The target is a bacterial type II toxin-antitoxin system mRNA interferase toxin of the RelE/StbE family.

Target sequence: MREVIITSSFKKDYKRLKRSARYNMDELQKVVEQLSISILPLAQKYRDHSLTGNLNYCRECHIRPDWLFIYRLDENDLVLVRTGSHSDLSNLQNG

Starting antibody Fv, numbered sequentially along each chain: VH: EVKLVESGGGLVKPGGSLKLSCAASGFTVSRYGMSWIRQTPEKRLEWVATITPDGLFTYYPDSVKGRFTISKDNARNTLYLQMSSLRSGDTALYYCTRADRKENAEDVWGQGTTVTVSS VL: DVLMTQTPLSLPVSLGDQASISCRSSQSFVDEYSNNLLEWYLQKPGQSPKLLIYKVSNRYSGVPDRFSGSGSGTDFTLKISRVEAEDLGVYYCFQRQLLPLTFGSGTKLEIK

A model of the two together, with the target as the first chain:
């Protein structure tokens, strides 16, 4: 299992989503668990893909159609970068 | 000095519940991944639960998932394991452990607390 | 689940001997980012386990250089070049690559 590194930005995103009560955070937990222990790829429903520009070396997947999760895998770590709706995360992919 | 001290073990009947505590000193529990690992009477080591530094994610083997809950209390600098629906197979010495931030290995272990599940 | 098979289960030695302990996993730990998160622990009588080796071959701080780890894929080895009395106890391999996290059954290093 990779070490899960939680960025300050992700922690803020997580708290916002949890407080809204519109998100089942167990669904995010499942994806984080898979990424910490599984050999890629994630299931097709998550539409996992690489990012470019400012988020080079990051990947993005869809917990739900309007629930994005941005992460980075490196040799030892799974880094949780951002999560939220498309609106919450607008302009992050511009590079 | 970095130290972990477990407590709360004891004798319980099958189906019972118990809450273990792990008091940490010399470091802040919120900065480290932490785990519970148990040693059976046959001396086998079994991983039981892990919690991330911020406490946001928890991990369990299927054998305890839904019965055990790992948690932290940052104000008390303490790790917990809430156990329910205990079975004879849960009889073990329960260790609290800290993961090294750089090496990601279990670099600090407590002395353990014994849980005995017997009718 | 990843089964970690240790051999031998008991290893009697004389002081000064070389000892070799094998750990074999039922699954390979290969992925795109390739990192074998395999560790070795020593539990001396009456004590908690202590970390010896992490990431297959790296000695933890304070571990004597007579301990060495090697291996890849499914096959891993811990070697002790000259066994000392303080090395006696039970050795466990541990994998943290795949859930559930799993230990080997242990190898007891003991005097002949």
């Amino acid at each position: 299992m990779r070490e899960v590194i939680i960025t300050s930005s992700f922690k803020k995103d997580y708290k916002r989503l949890k407080r809204s009560a519109r998100y089942n955070m167990d669904e995010l937990q499942k994806v984080v668990e898979q990424l910490s222990i599984s050999i890629l790829p994630l299931a097709q429903k998550y539409r996992d893909h690489s990012l470019t520009g400012n988020l080079n070396y990051c990947r993005e997947c869809h917990i739900r159609p309007d629930w994005l999760f941005i992460y980075r895998l490196d040799e030892n770590d799974l880094v949780l970068v951002r999560t939220g709706s498309h609106s919450d995360l607008s302009n992050l992919q511009n590079g | 000095e970095v130290k972990l001290v477990e407590s709360g073990g004891g004798l319980v009947k099958p189906g019972g519940s118990l809450k273990l505590s792990c008091a940490a000193s010399g470091f802040t529990v919120s900065r480290y991944g932490m785990s519970w690992i148990r040693q059976t009477p046959e001396k086998r080591l079994e991983w039981v639960a892990t919690i991330t530094p911020d406490g946001l994610f928890t991990y369990y083997p299927d054998s305890v998932k839904g019965r055990f809950t790992i948690s932290k209390d940052n104000a008390r600098n303490t790790l917990y394991l809430q156990m329910s629906s205990l079975r004879s197979g849960d009889t073990a010495l329960y260790y609290c452990t800290r993961a090294d931030r750089k090496e990601n290995a279990e670099d600090v272990w407590g002395q353990g607390t014994t849980v005995t599940v017997s009718s | 689940d990843v089964l970690m098979t240790q051999t031998p289960l008991s290893l009697p030695v004389s002081l000064g001997d070389q000892a070799s302990i094998s750990c074999r996993s039922s699954q390979s730990f290969v992925d795109e980012y390739s990192n074998n998160l395999l560790e070795w622990y020593l539990q001396k009588p009456g004590q908690s386990p202590k970390l010896l080796i992490y990431k297959v071959s790296n000695r933890y701080s304070g571990v004597p250089d007579r301990f060495s780890g090697s291996g890849s894929g499914t096959d891993f080895t811990l070697k002790i070049s000259r066994v000392e009395a303080e090395d006696l106890g039970v050795y466990y391999c541990f994998q943290r690559q795949l859930l559930p996290l799993t230990f080997g059954s242990g190898t007891k290093l003991e005097i002949k």

Every structure and effect described here is a prediction, and none rests on a binding measurement.

What does light-chain Q97T do in CDR-L3, where Gln97 grazes the target's Met1 and Ile37? It ranks lower than the starting design, our initial template. No reliable binding pose emerges, and such faint original contacts do not explain why.

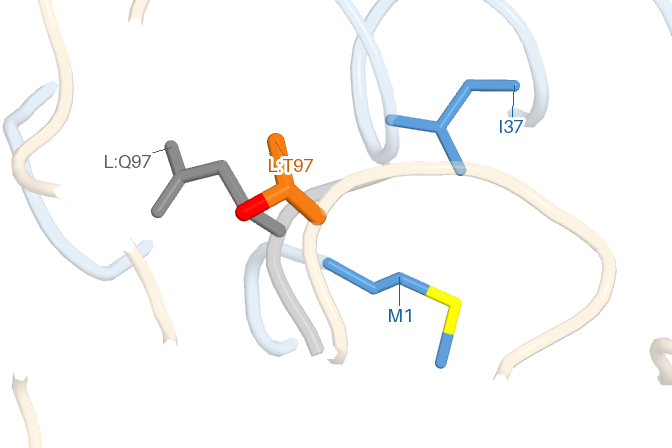
Light-chain Q97T beside the target's Met1 and Ile37, with the old side chain gray, the new one orange and target residues blue. The close-ups each come from a single predicted structure, whose polar contacts are dashed; some don't hold up in repeat predictions, and the text doesn't count them.

How do light-chain R96K and L98A fare together, given that Arg96 hydrogen-bonds backbone to backbone with the target's Met1 and Leu98 brushes its Ile37? The pair is predicted to be neutral, so the template stays. Both contacts survive, and a backbone bond plausibly tolerates a different side chain.

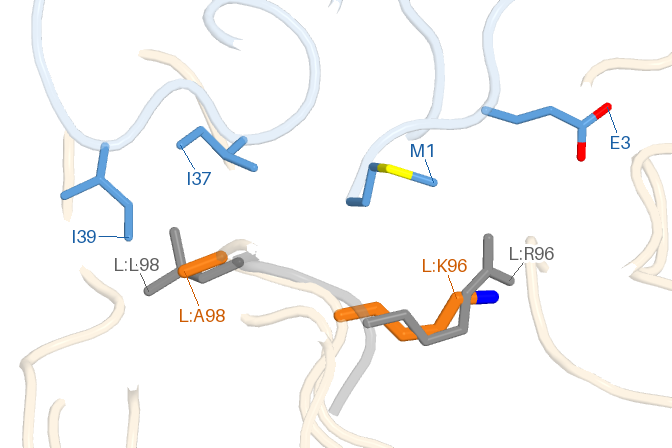
Light-chain R96K and L98A near the target's Met1 and Ile37.

Heavy-chain Tyr59, in CDR-H2, rests against the target's Met1 and Glu33, so what follows from Y59R? Predicted affinity decreases, and the model finds no dependable pose. Arginine could in principle pair with that glutamate, but it probably cannot replace the ring's broad packing surface.

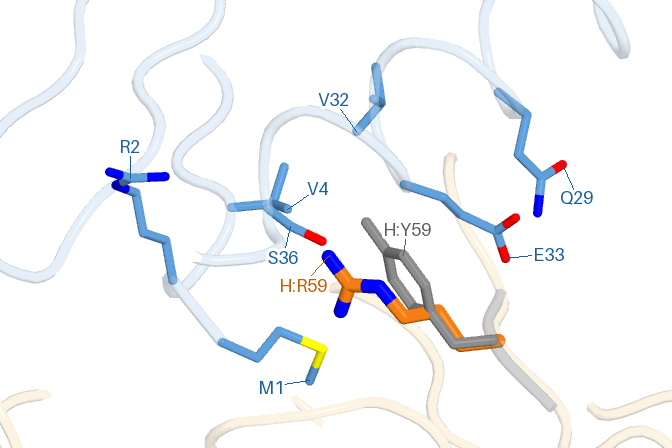
Heavy-chain Y59R with the target's Met1 and Glu33.

In CDR-L1, light-chain Tyr33 lightly touches the target's Arg2, Leu40 and Asp74; what happens when Y33F removes its hydroxyl? The substitution is predicted to be beneficial and joins the template. Phe33 lies against the target's Asp74 and Glu75, perhaps because the ring can settle closer without a hydroxyl to accommodate.

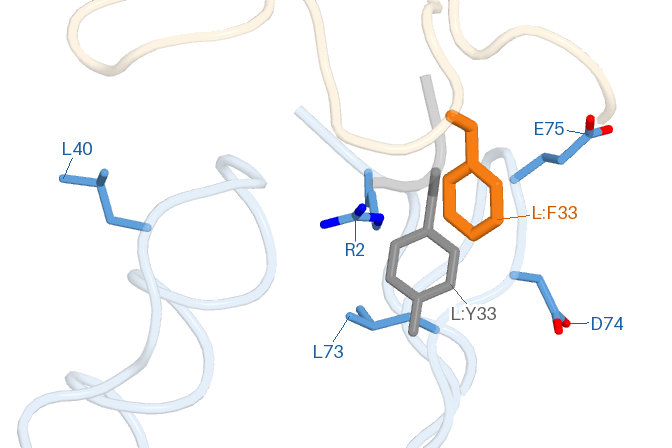
Light-chain Y33F near the target's Arg2, Asp74 and Glu75.

What of heavy-chain Y59S, which puts a small polar residue where tyrosine meets the target's Met1 and Glu33? It ranks lower than the template. Ser59 touches and hydrogen-bonds to that glutamate but loses the methionine, suggesting that the bond does not repay the lost packing.

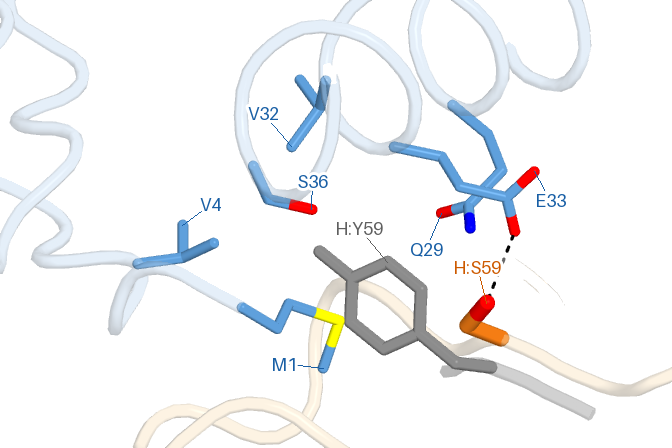
Heavy-chain Y59S with the target's Met1 and Glu33.

Light-chain Glu32, in CDR-L1, forms a salt bridge with the target's Arg2, so how does the charge reversal E32K play out? Predicted affinity increases, and this variant becomes the template. Lys32 contacts the target's Ser38 and Leu73, its backbone hydrogen-bonding to that of Ser38, while light-chain Gln97 gains contact with the target's Ile39. The loop seems to find a better seat, with neighboring Asp31 still pairing with the arginine.

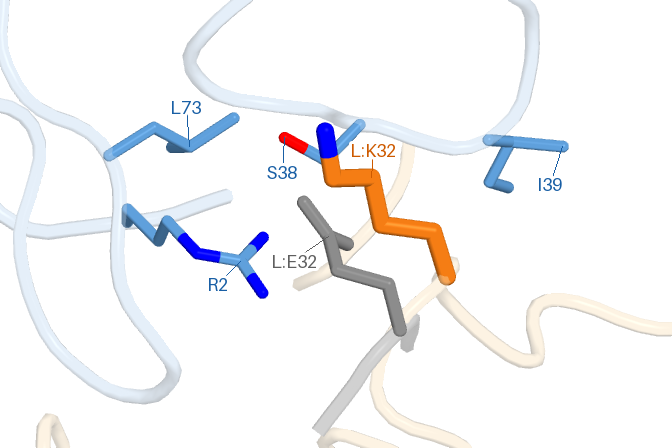
Light-chain E32K among the target's Arg2, Ser38 and Leu73.

Light-chain Gln97 now hydrogen-bonds to the backbone of the target's Ile37 and leans on its Ile39; what does Q97G change? The predicted effect is neutral, and glutamine stays. Gly97 only skims the target, while light-chain Leu99 shifts from the target's Met1 to Ile37, possibly compensating. Glutamine appears dispensable here, so the earlier threonine result may reflect its branched shape or the different template.

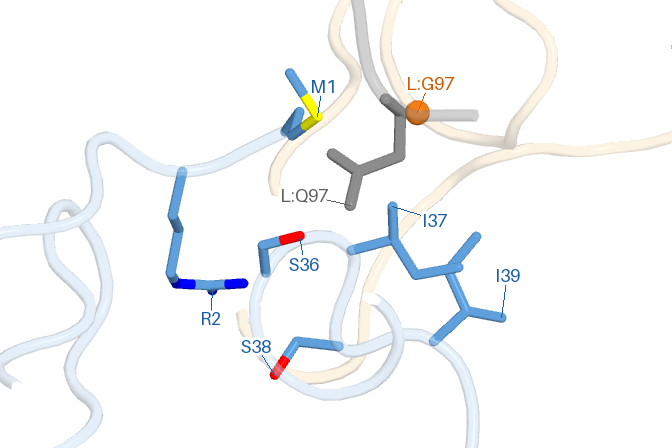
Light-chain Q97G near the target's Met1, Ile37 and Ile39.

What happens when light-chain D31G removes the aspartate that forms a salt bridge with the target's Arg2? The substitution is predicted to be deleterious. Gly31 merely brushes the target's Ile39, light-chain Lys32 loses hold of the target's Ser38, and light-chain Phe33 rearranges its contacts. The salt bridge probably helps position the whole loop.

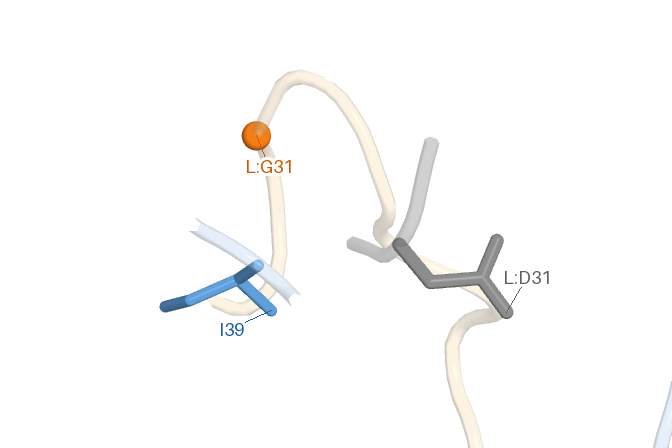
Light-chain D31G beside the target's Ile39, with the old binder laid onto the new pose.

Heavy-chain Phe57, in CDR-H2, sits among the target's Ile6, Tyr14, Gln29, Val32 and Leu80, so what comes of adding a hydroxyl with F57Y? Predicted affinity decreases sharply, and no trustworthy pose remains. This largely hydrophobic pocket probably has little room for the extra group and no good hydrogen-bond partner for it.

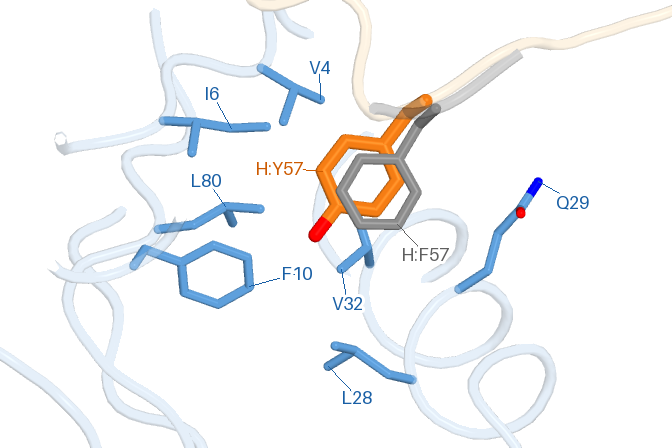
Heavy-chain F57Y among the target's Ile6, Val32 and Leu80, with the variant laid onto the earlier design's pose.

How does heavy-chain Y59E compare with the tyrosine lying against the target's Met1 and Glu33? It ranks far lower, with no convincing pose. Like arginine and serine, glutamate gives up the ring, and it probably adds repulsion from the target's own glutamate.

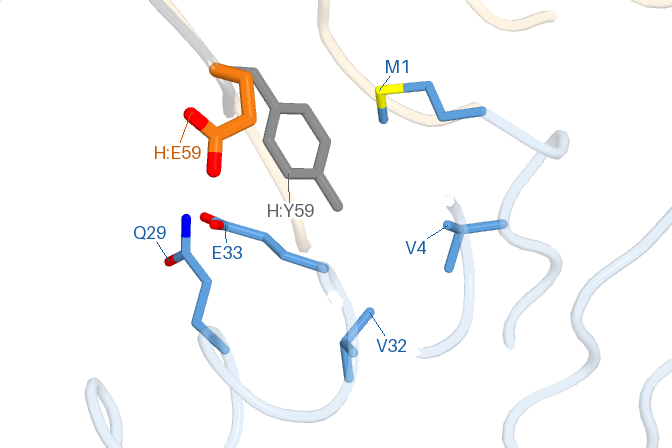
Heavy-chain Y59E near the target's Met1 and Glu33, with the variant laid onto the earlier design's pose.

Light-chain Leu98 now nestles against the target's Ile39; does the isomeric swap L98I matter? It is predicted to be neutral, leaving the template unchanged. Ile98 keeps the contact, and light-chain Asp31 picks up the target's Ser38. Either hydrophobic shape seems to serve.

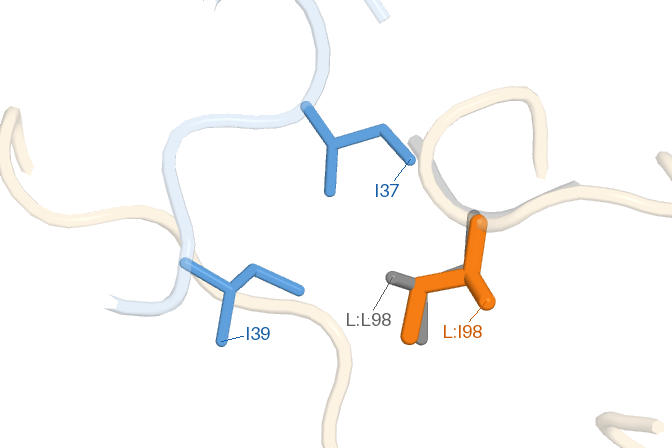
Light-chain L98I with the target's Ile37 and Ile39.

What does light-chain D31N do, keeping the shape but not the charge of the aspartate paired with the target's Arg2? It is predicted to be strongly deleterious. Asn31 rests on the target's Ile39 instead, and light-chain Lys32 and Gln97 lose their hydrogen bonds to the target's backbone. Together with glycine, this points to a need for the negative charge, although the contacts do not settle why asparagine fares worse.

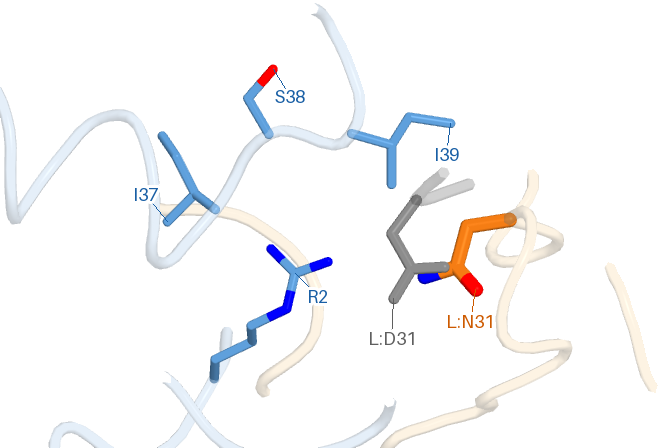
Light-chain D31N near the target's Arg2, Ser38 and Ile39.

Heavy-chain Gly33, in CDR-H1, just reaches the target's Glu3, so what is the effect of G33D? Predicted affinity decreases steeply. The antibody adopts a different pose, with Asp33 against the target's Ile39. Added bulk and a like charge beside the glutamate probably disfavor the original arrangement.

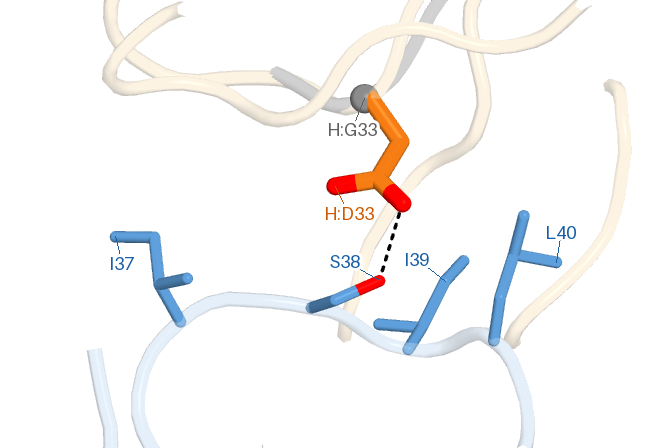
Heavy-chain G33D near the target's Ile39, with the old binder laid onto the new pose.

What about light-chain F29T with L98V, where Phe29 of CDR-L1 grazes the target's Ile39 and Leu98 presses against it? The pair ranks lower. Val98 keeps its contact, but Thr29 makes no lasting one, and light-chain Lys32 lets go of the target's Ser38, despite new heavy-chain contacts elsewhere. Phe29 may support the loop's shape, though neither substitution is tested alone.

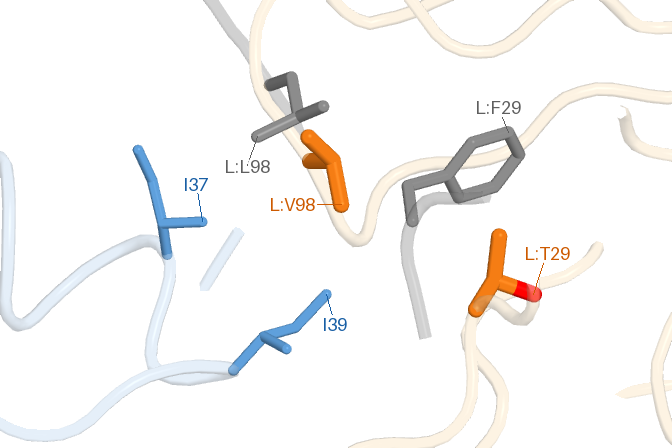
Light-chain L98V and F29T with the target's Ile37 and Ile39.

How does heavy-chain F57W combine with light-chain L37G, given that Phe57 occupies the pocket around the target's Val32 and Leu80, while Leu37 of CDR-L1 touches the target's Met1? The combination ranks far lower and yields no credible pose. Tryptophan may crowd the pocket, as tyrosine seems to, but the missing leucine could also be responsible.

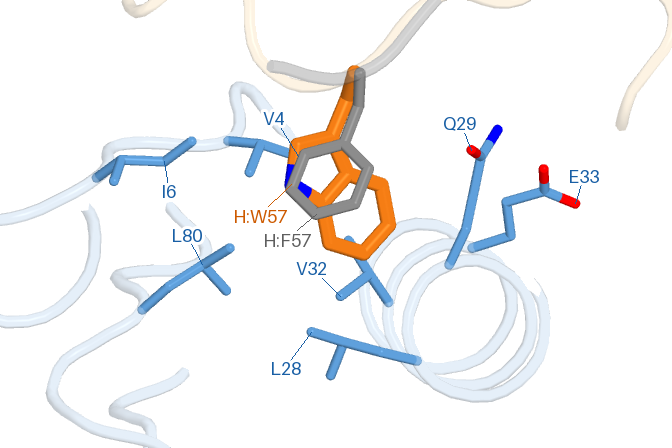
Heavy-chain F57W among the target's Ile6, Val32 and Leu80, with the variant laid onto the earlier design's pose.

What results from heavy-chain T52S with light-chain L37M, where Thr52 of CDR-H2 contacts the target's Val4 and Leu37 its Met1? Predicted affinity increases, and both enter the template. Each new residue touches its partner only lightly. Heavy-chain Phe57 shifts from the target's Ile6 and Tyr14 toward Val4, and light-chain Lys32 loses its packing against the target's Ser38. Heavy-chain Asn104 and light-chain Gln97 gain hydrogen bonds to the target's backbone at Asn76 and Met1, respectively. The gain may come from this resettling, and cannot be assigned to either substitution alone.

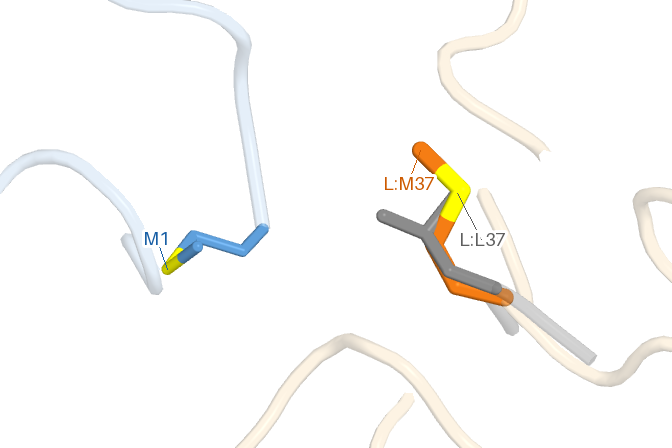
Light-chain L37M beside the target's Met1.

This template is the best design overall, carrying heavy-chain T52S and light-chain E32K, Y33F and L37M. It ranks far higher than the starting design, and its interface is predicted with moderate confidence.

Final sequence: VH: EVKLVESGGGLVKPGGSLKLSCAASGFTVSRYGMSWIRQTPEKRLEWVATISPDGLFTYYPDSVKGRFTISKDNARNTLYLQMSSLRSGDTALYYCTRADRKENAEDVWGQGTTVTVSS VL: DVLMTQTPLSLPVSLGDQASISCRSSQSFVDKFSNNMLEWYLQKPGQSPKLLIYKVSNRYSGVPDRFSGSGSGTDFTLKISRVEAEDLGVYYCFQRQLLPLTFGSGTKLEIK

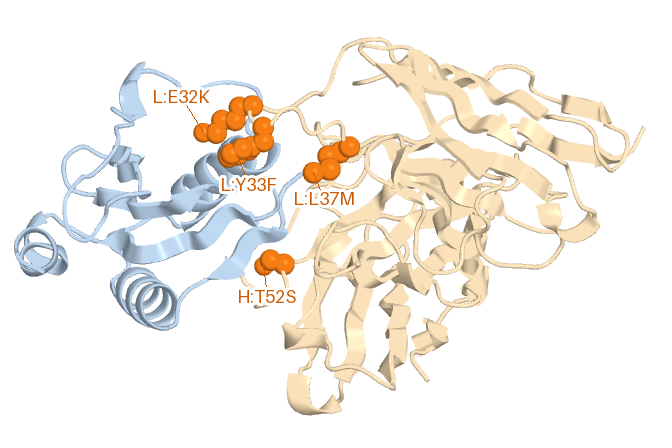
The whole final complex, with the target pale blue, the binder pale orange and the side chains that differ from the start as orange spheres.

For this target, the predictions favor phenylalanine at heavy-chain 57, in the pocket formed by the target's Val4, Phe10, Leu28, Gln29, Val32 and Leu80, and tyrosine at heavy-chain 59, against its Met1 and Glu33. They favor glycine at heavy-chain 33, beside the target's Glu3, and a negative charge at light-chain 31 for its Arg2. In the light chain, lysine is preferred to glutamate at 32 and phenylalanine to tyrosine at 33, while heavy-chain Ser52 and light-chain Met37 are supported only as a pair. CDR-L3 hydrogen-bonds to the target's backbone and covers its Ile37 and Ile39, with some latitude at light-chain 96 to 98, although threonine at 97 fares poorly.

The predictions argue against a larger or more polar ring at heavy-chain 57, a small or charged residue at heavy-chain 59, neutralizing light-chain Asp31, and placing acidic side chains beside the target's Glu3 or Glu33.